Biochemist: The target is a four helix bundle protein: MKGDELAERLVDFGAGILGLVEALPKTASGRHVAEQIMRAGTSCGANYEEGRGAESRGDFVHKLSVTNKELKECRYWLKLIAKSKMLANGTATDALDECEELCAIISKSIATAKKNQADQ

The starting minibinder is: SDEDNKNLRRKIRIAFKAPRLVYRIIRKVLNGEDPEGVKDDNEDDDDPDMKEYRELIKKLKKKIKGMSPKEARDVLKKGYEDFLEKLKNR

Computed backbone of the complex, before any changes:
């Protein structure tokens, strides 16, 4: 399986984050969190798409690593949203669950890509 | 309004749940594996839209039997995308 399905899933994740920020409080703290998670959440898919076009395994590993870093940042902001109760119960948790699964998928992809890179 | 906010939050919640199930199934199909073993971590969610979604997925699983992996993937994606469009209009 090529990365087409994962790329589309990451677009769906970014779209979900865009929808989620619309529900955040219209306060200074809500706007701050919205900006941060919006950047990180939409960058996941963008970096993955760049990695799909990579001409070397090293560049591919790098782009996957950036994708993973952005997902982990999203995870942080989602945890903060949940702890600060900025959203109704369940909404941040649902996003967290998807974010964790995407982290796991990308981590496996990185491990595989690094194994292949080791022979260079 | 409060009802509009509840509807928005419900749609956001489903947007994060619906992709997980369908993409787990698509992954199985593209790998040549049996999708019947895919767990639905959200089977206890009694939200009416999630119930409708699970019934759609059940029907799609039956419909894709005997299809090539690519055909099955396309059927699953179309059903999923149609469902998301339906949600946007509620």
């Amino acid at each position: 399986m090529k990365g087409d399905e994962l790329a589309e899933r990451l677009v769906d994740f970014g779209a979900g984050i865009l929808g989620l920020v619309e529900a955040l409080p219209k306060t200074a703290s809500g706007r701050h969190v919205a900006e941060q998670i919006m950047r990180a959440g939409t960058s996941c898919g963008a970096n993955y798409e760049e990695g799909r076009g990579a001409e070397s395994r090293g560049d591919f590993v790098h782009k996957l690593s950036v994708t993973n870093k952005e997902l982990k940042e999203c995870r942080y902001w989602l945890k903060l949203i949940a702890k600060s109760k900025m959203l109704a119960n369940g909404t941040a948790t649902d996003a967290l669950d998807e974010c964790e699964e995407l982290c796991a998928i990308i981590s496996k992809s990185i491990a595989t890509a690094k194994k292949n890179q080791a022979d260079q | 309004s409060d009802e509009d906010n509840k509807n928005l939050r419900r749609k956001i919640r489903i947007a994060f749940k619906a992709p997980r199930l369908v993409y787990r199934i698509i992954r199985k199909v593209l790998n040549g594996e049996d999708p019947e073993g895919v767990k639905d971590d959200n089977e206890d969610d009694d939200d009416p839209d999630m119930k409708e979604y699970r019934e759609l997925i059940k029907k799609l699983k039956k419909k894709i039997k005997g299809m090539s992996p690519k055909e099955a993937r396309d059927v699953l994606k179309k059903g999923y995308e149609d469902f998301l469009e339906k949600l946007k209009n509620r």

All structures and binding effects here are computed, not measured. Tell me whether the binder's R9M, R20E variant gains or loses affinity.

Structural biologist: It loses a great deal of predicted affinity. In the parent, binder R9 rests against target A88, and R20 forms a salt bridge with target E101. The variant cannot be placed reliably. Glutamate facing E101 may be repelled, but neither edit is isolated.

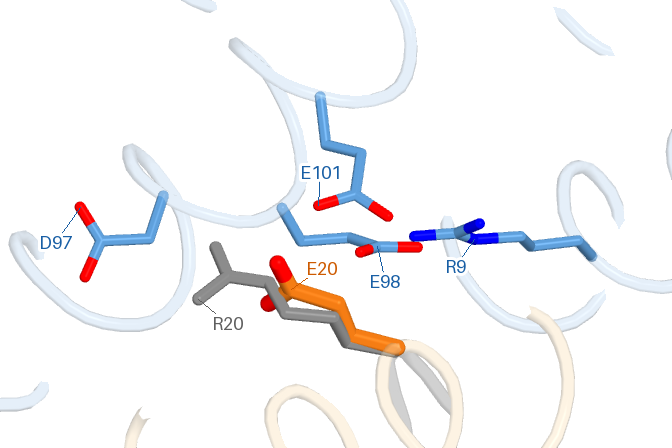
R20E laid onto the parent's pose, with the old side chain gray, the new one orange and target R9, D97, E98 and E101 blue. These views use one predicted model apiece and draw its polar contacts as dashes; a bond that most other predictions lack is treated as absent in the text.

Biochemist: Would Y23F make the binder better?

Structural biologist: Probably not; it looks much worse. The ring still lies against target E5 and R9 but lacks the hydroxyl that hydrogen-bonds to target D12. Binder R9 and I26 also lose contacts, so that bond may be only part of the explanation.

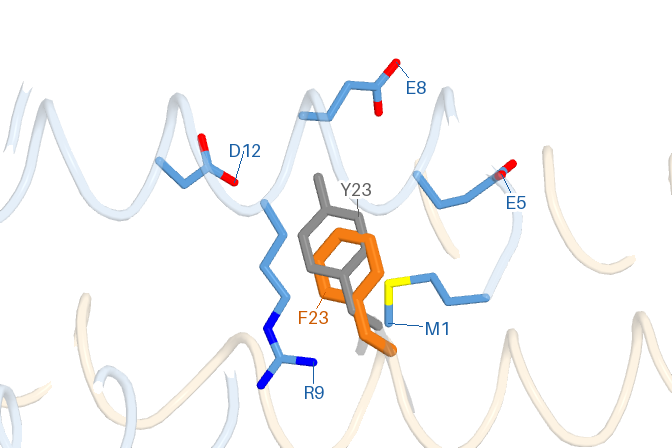
Y23F with target E5, R9 and D12.

Biochemist: Does R24K make it bind better?

Structural biologist: No, it is predicted to bind worse. Binder R24 forms a salt bridge with target E101, whereas lysine finds no lasting partner. Charge alone seems insufficient; arginine's reach and broad tip may matter.

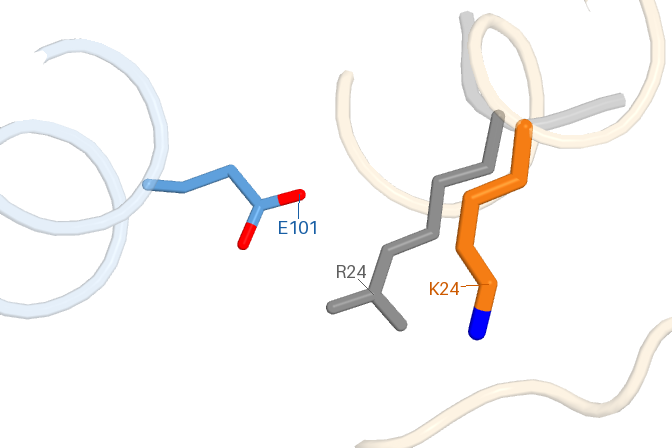
R24K with target E101.

Biochemist: Tell me whether P19T gains or loses affinity.

Structural biologist: Predicted affinity falls sharply, and no reliable bound arrangement emerges. P19, in the binder's first helix, only grazes target E98, so its contacts don't explain the loss.

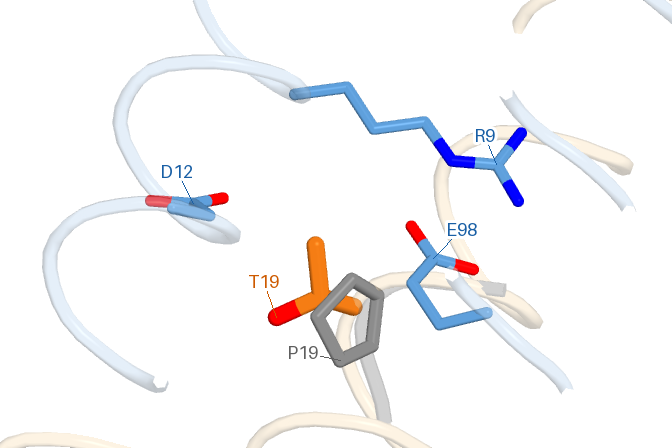
P19T laid onto the parent's pose, with target R9, D12 and E98.

Biochemist: Would F16R with R24L be an improvement?

Structural biologist: Probably not; it looks far worse, with no dependable placement. In the parent, binder F16 nestles among target F13, G16, I17, L20, D94 and A95. Burying a charge in that largely nonpolar patch is probably costly, and leucine cannot keep R24's salt bridge. Either edit could be responsible.

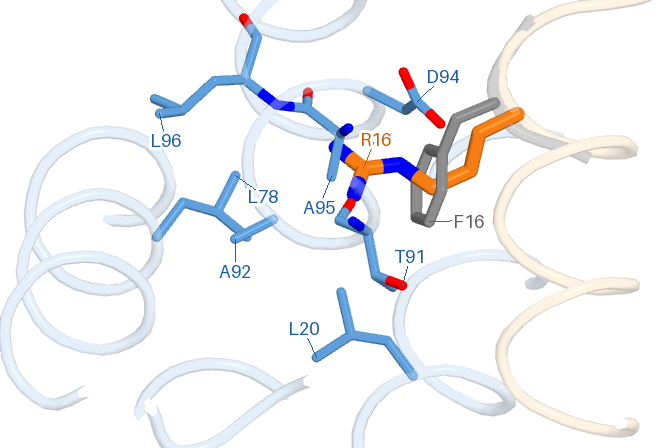
F16R laid onto the parent's pose, with target L20, T91, D94 and A95.

Biochemist: Do R9E and F16W together improve binding?

Structural biologist: No, modelled binding is worse. Binder E9 adds a hydrogen bond to target A88's backbone, and tryptophan keeps phenylalanine's partners while reaching target E98. However, binder I12 and R13 stop packing against target G19 and D94, respectively. The larger ring may displace them, though this round doesn't separate the edits.

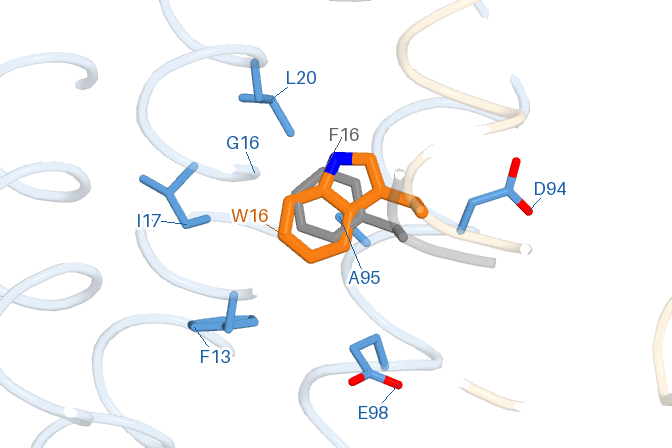
F16W with target F13, G16, I17, L20, D94, A95 and E98.

Biochemist: Does L30K gain or lose affinity?

Structural biologist: Neither; predicted affinity is about unchanged. Leucine's packing against target E5 becomes a salt bridge, while binder R20 and Y23 lose hydrogen bonds to the target. These changes may cancel, and the starting design remains the parent.

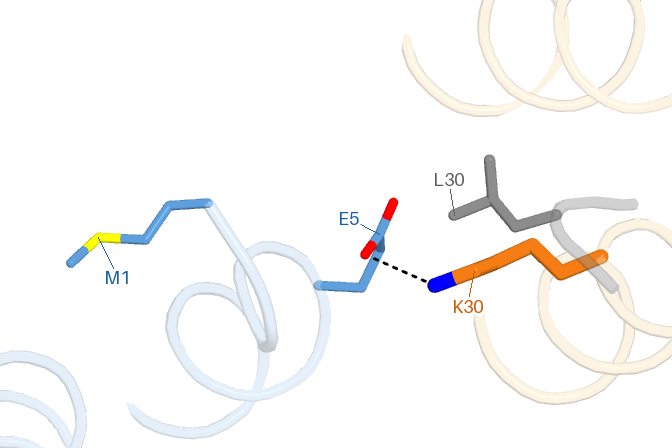
L30K with target M1 and E5.

Biochemist: Would A15Y make the binder better?

Structural biologist: Probably, yes; predicted binding improves. The alanine, on the first helix, has no stable contact, whereas tyrosine lies against target D12, A15 and G16. The target's small alanine and glycine plausibly leave room for a ring. This variant becomes the parent.

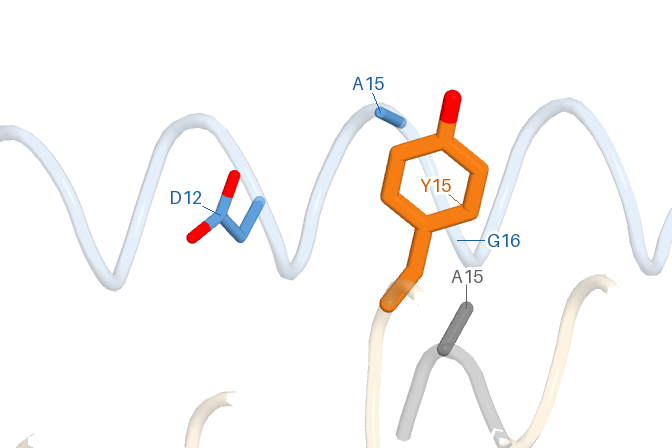
A15Y with target D12, A15 and G16.

Biochemist: Do L8Y and Y23H make it bind better?

Structural biologist: No, it is predicted to bind far worse. Binder L8 sits against target A23, L87 and T91, while tyrosine meets target G19 and E22 instead. Histidine at 23 keeps target R9 but loses M1 and E5. Poorer packing at either position could explain it.

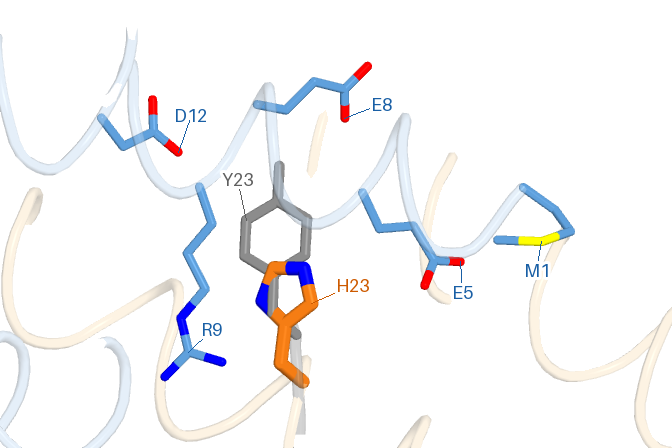
Y23H with target M1, E5 and R9.

Biochemist: Tell me whether Y15V gains or loses affinity.

Structural biologist: It loses predicted affinity. Tyrosine covers target D12, A15 and G16, but valine merely brushes D12 and G16. Like alanine, it seems too short to span the gap.

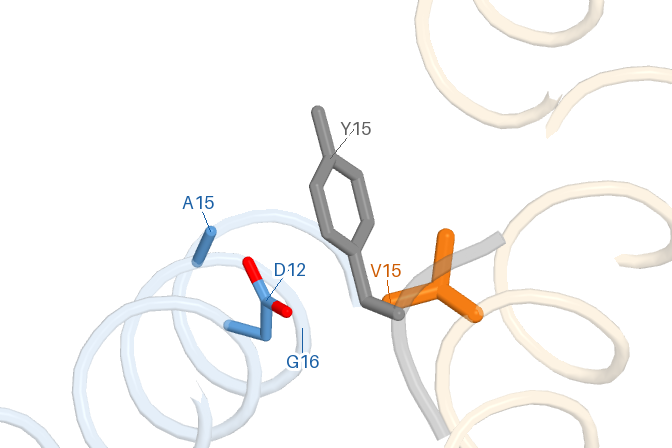
Y15V with target D12, A15 and G16.

Biochemist: Would I26V with R73E help?

Structural biologist: Probably not; it looks unchanged. Valine retains isoleucine's contact with target E5. On the binder's third helix, R73E removes a salt bridge to that same glutamate, but binder R27 forms one instead, perhaps compensating.

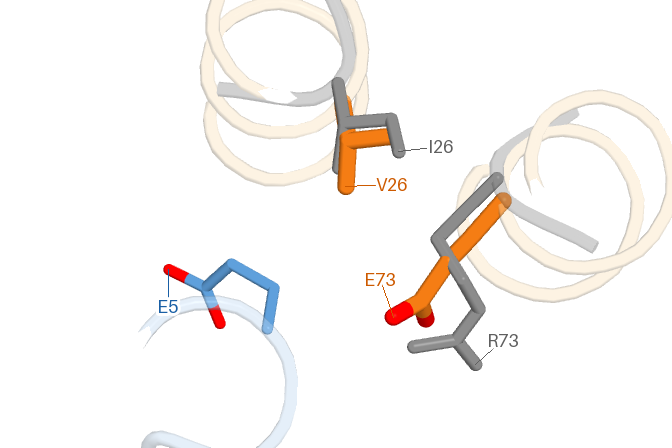
R73E and I26V with target E5.

Biochemist: Does Y23F improve binding on this parent?

Structural biologist: No, computed binding stays about the same. Phenylalanine keeps target E5 and R9 and loses M1. Here binder Y23 already lacks its hydrogen bond to target D12, which may be why removing the hydroxyl costs less than before.

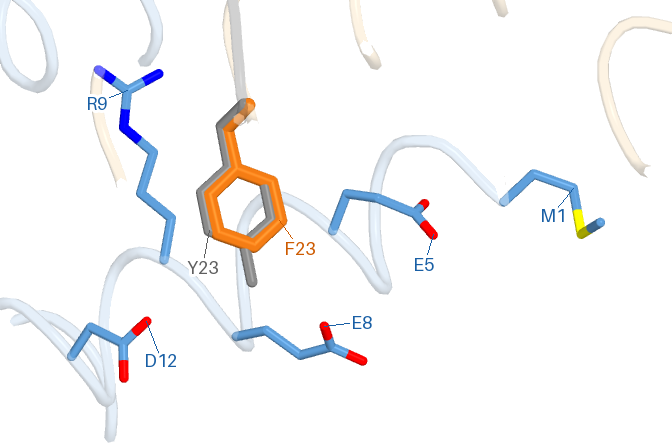
Y23F with target M1, E5, R9 and D12.

Biochemist: Does the L8N, K77Y variant gain or lose affinity?

Structural biologist: It is expected to lose affinity. Binder K77 only skims target E5 and E8, while tyrosine packs against and hydrogen-bonds to E8. But asparagine gives up leucine's contacts with target A23, L87 and T91, and binder K17 loses its salt bridge to target D94. The losses probably outweigh the new bond.

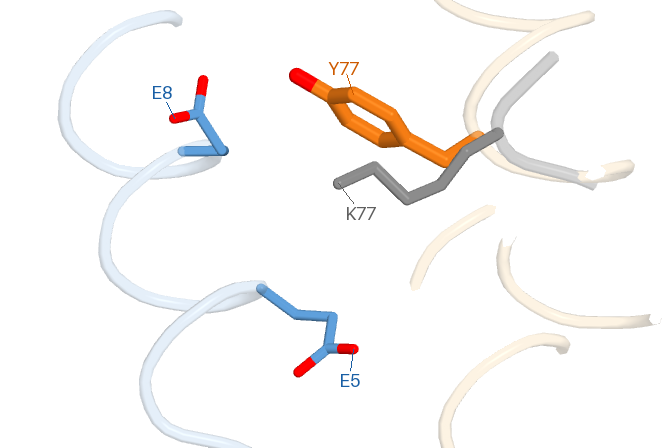
K77Y with target E5 and E8.

Biochemist: Would R24L make the binder better?

Structural biologist: Probably not; it looks much worse. Leucine loses both the packing and the salt bridge with target E101. Together with the lysine result, this suggests the position needs arginine's shape as well as its charge.

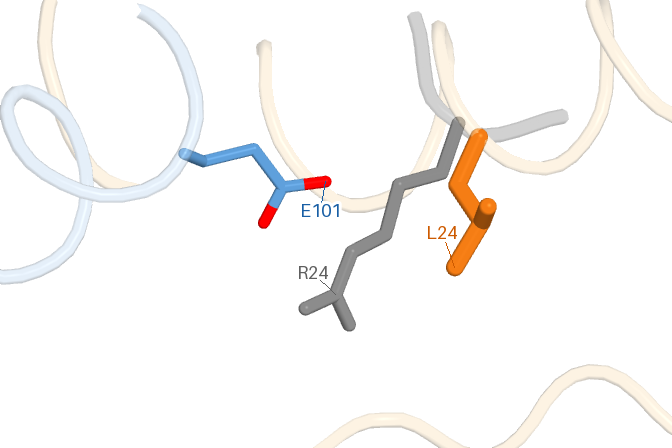
R24L with target E101.

Biochemist: Do K17R and R27D make it bind better?

Structural biologist: Yes, predicted binding goes up, and both edits join the parent. Binder R27 hardly reaches target M1, whereas aspartate sits against it and hydrogen-bonds to its backbone. R17 stays against target D94 without lysine's salt bridge. Binder L8, R20 and Y23 gain contacts while Y15 loses its packing, so the cause is unclear and neither edit takes sole credit.

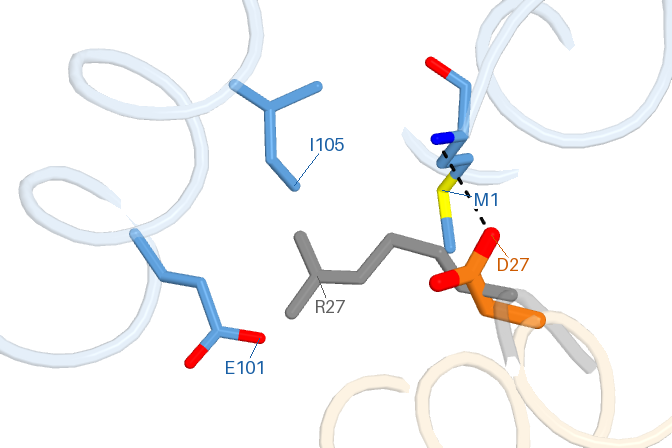
R27D with target M1, E101 and I105.

Biochemist: Tell me whether R9E with P19T gains or loses affinity.

Structural biologist: It gains predicted affinity, and both edits are kept. Binder R9 contacts only target A88; glutamate fits against target L87, A88 and T91, hydrogen-bonding to T91 and the A88 backbone. Threonine, like proline, scarcely meets the target, though it might relax the binder's helix. Each edit appears earlier in a poorer variant, so the benefit seems to depend on their pairing or the surrounding sequence.

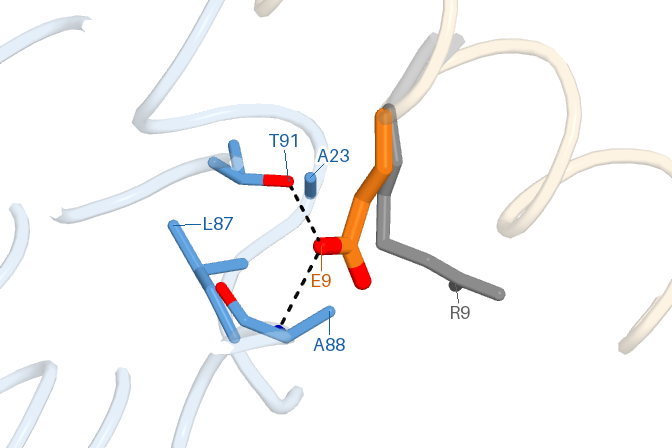
R9E with target A23, L87, A88 and T91.

Biochemist: Which design comes out best overall?

Structural biologist: The one carrying R9E, A15Y, K17R, P19T and R27D, which is predicted to bind far better than the start, with a confidently modelled interface: SDEDNKNLERKIRIYFRATRLVYRIIDKVLNGEDPEGVKDDNEDDDDPDMKEYRELIKKLKKKIKGMSPKEARDVLKKGYEDFLEKLKNR

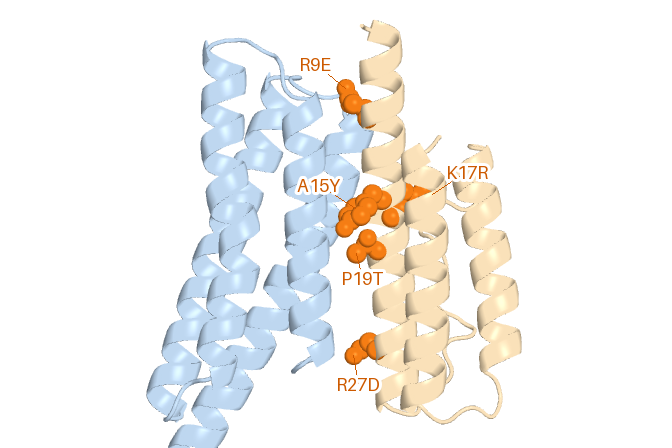
The final complex, with the target pale blue, the binder pale orange and side chains that differ from the start as orange spheres.

Biochemist: What does this target want from a binder?

Structural biologist: The predictions favor a first helix that combines nonpolar packing with well-placed arginines. Binder L8, I12 and F16 cover the patch around target G16, L20 and A23, while binder R20 and R24 pair with acidic target E101. Tyrosine suits binder position 15, and is the safer choice at 23, both near target D12. At the edges, binder E9 and D27 accept backbone hydrogen bonds, though each is favored only alongside other edits. Binder positions 26, 30 and 73, around target E5, tolerate the changes tried.

The predictions argue against replacing binder R24 or shortening Y15. Less certainly, since these edits come in pairs, they also disfavor an acid at 20, a charge or larger ring at 16, histidine at 23, and asparagine or tyrosine at 8.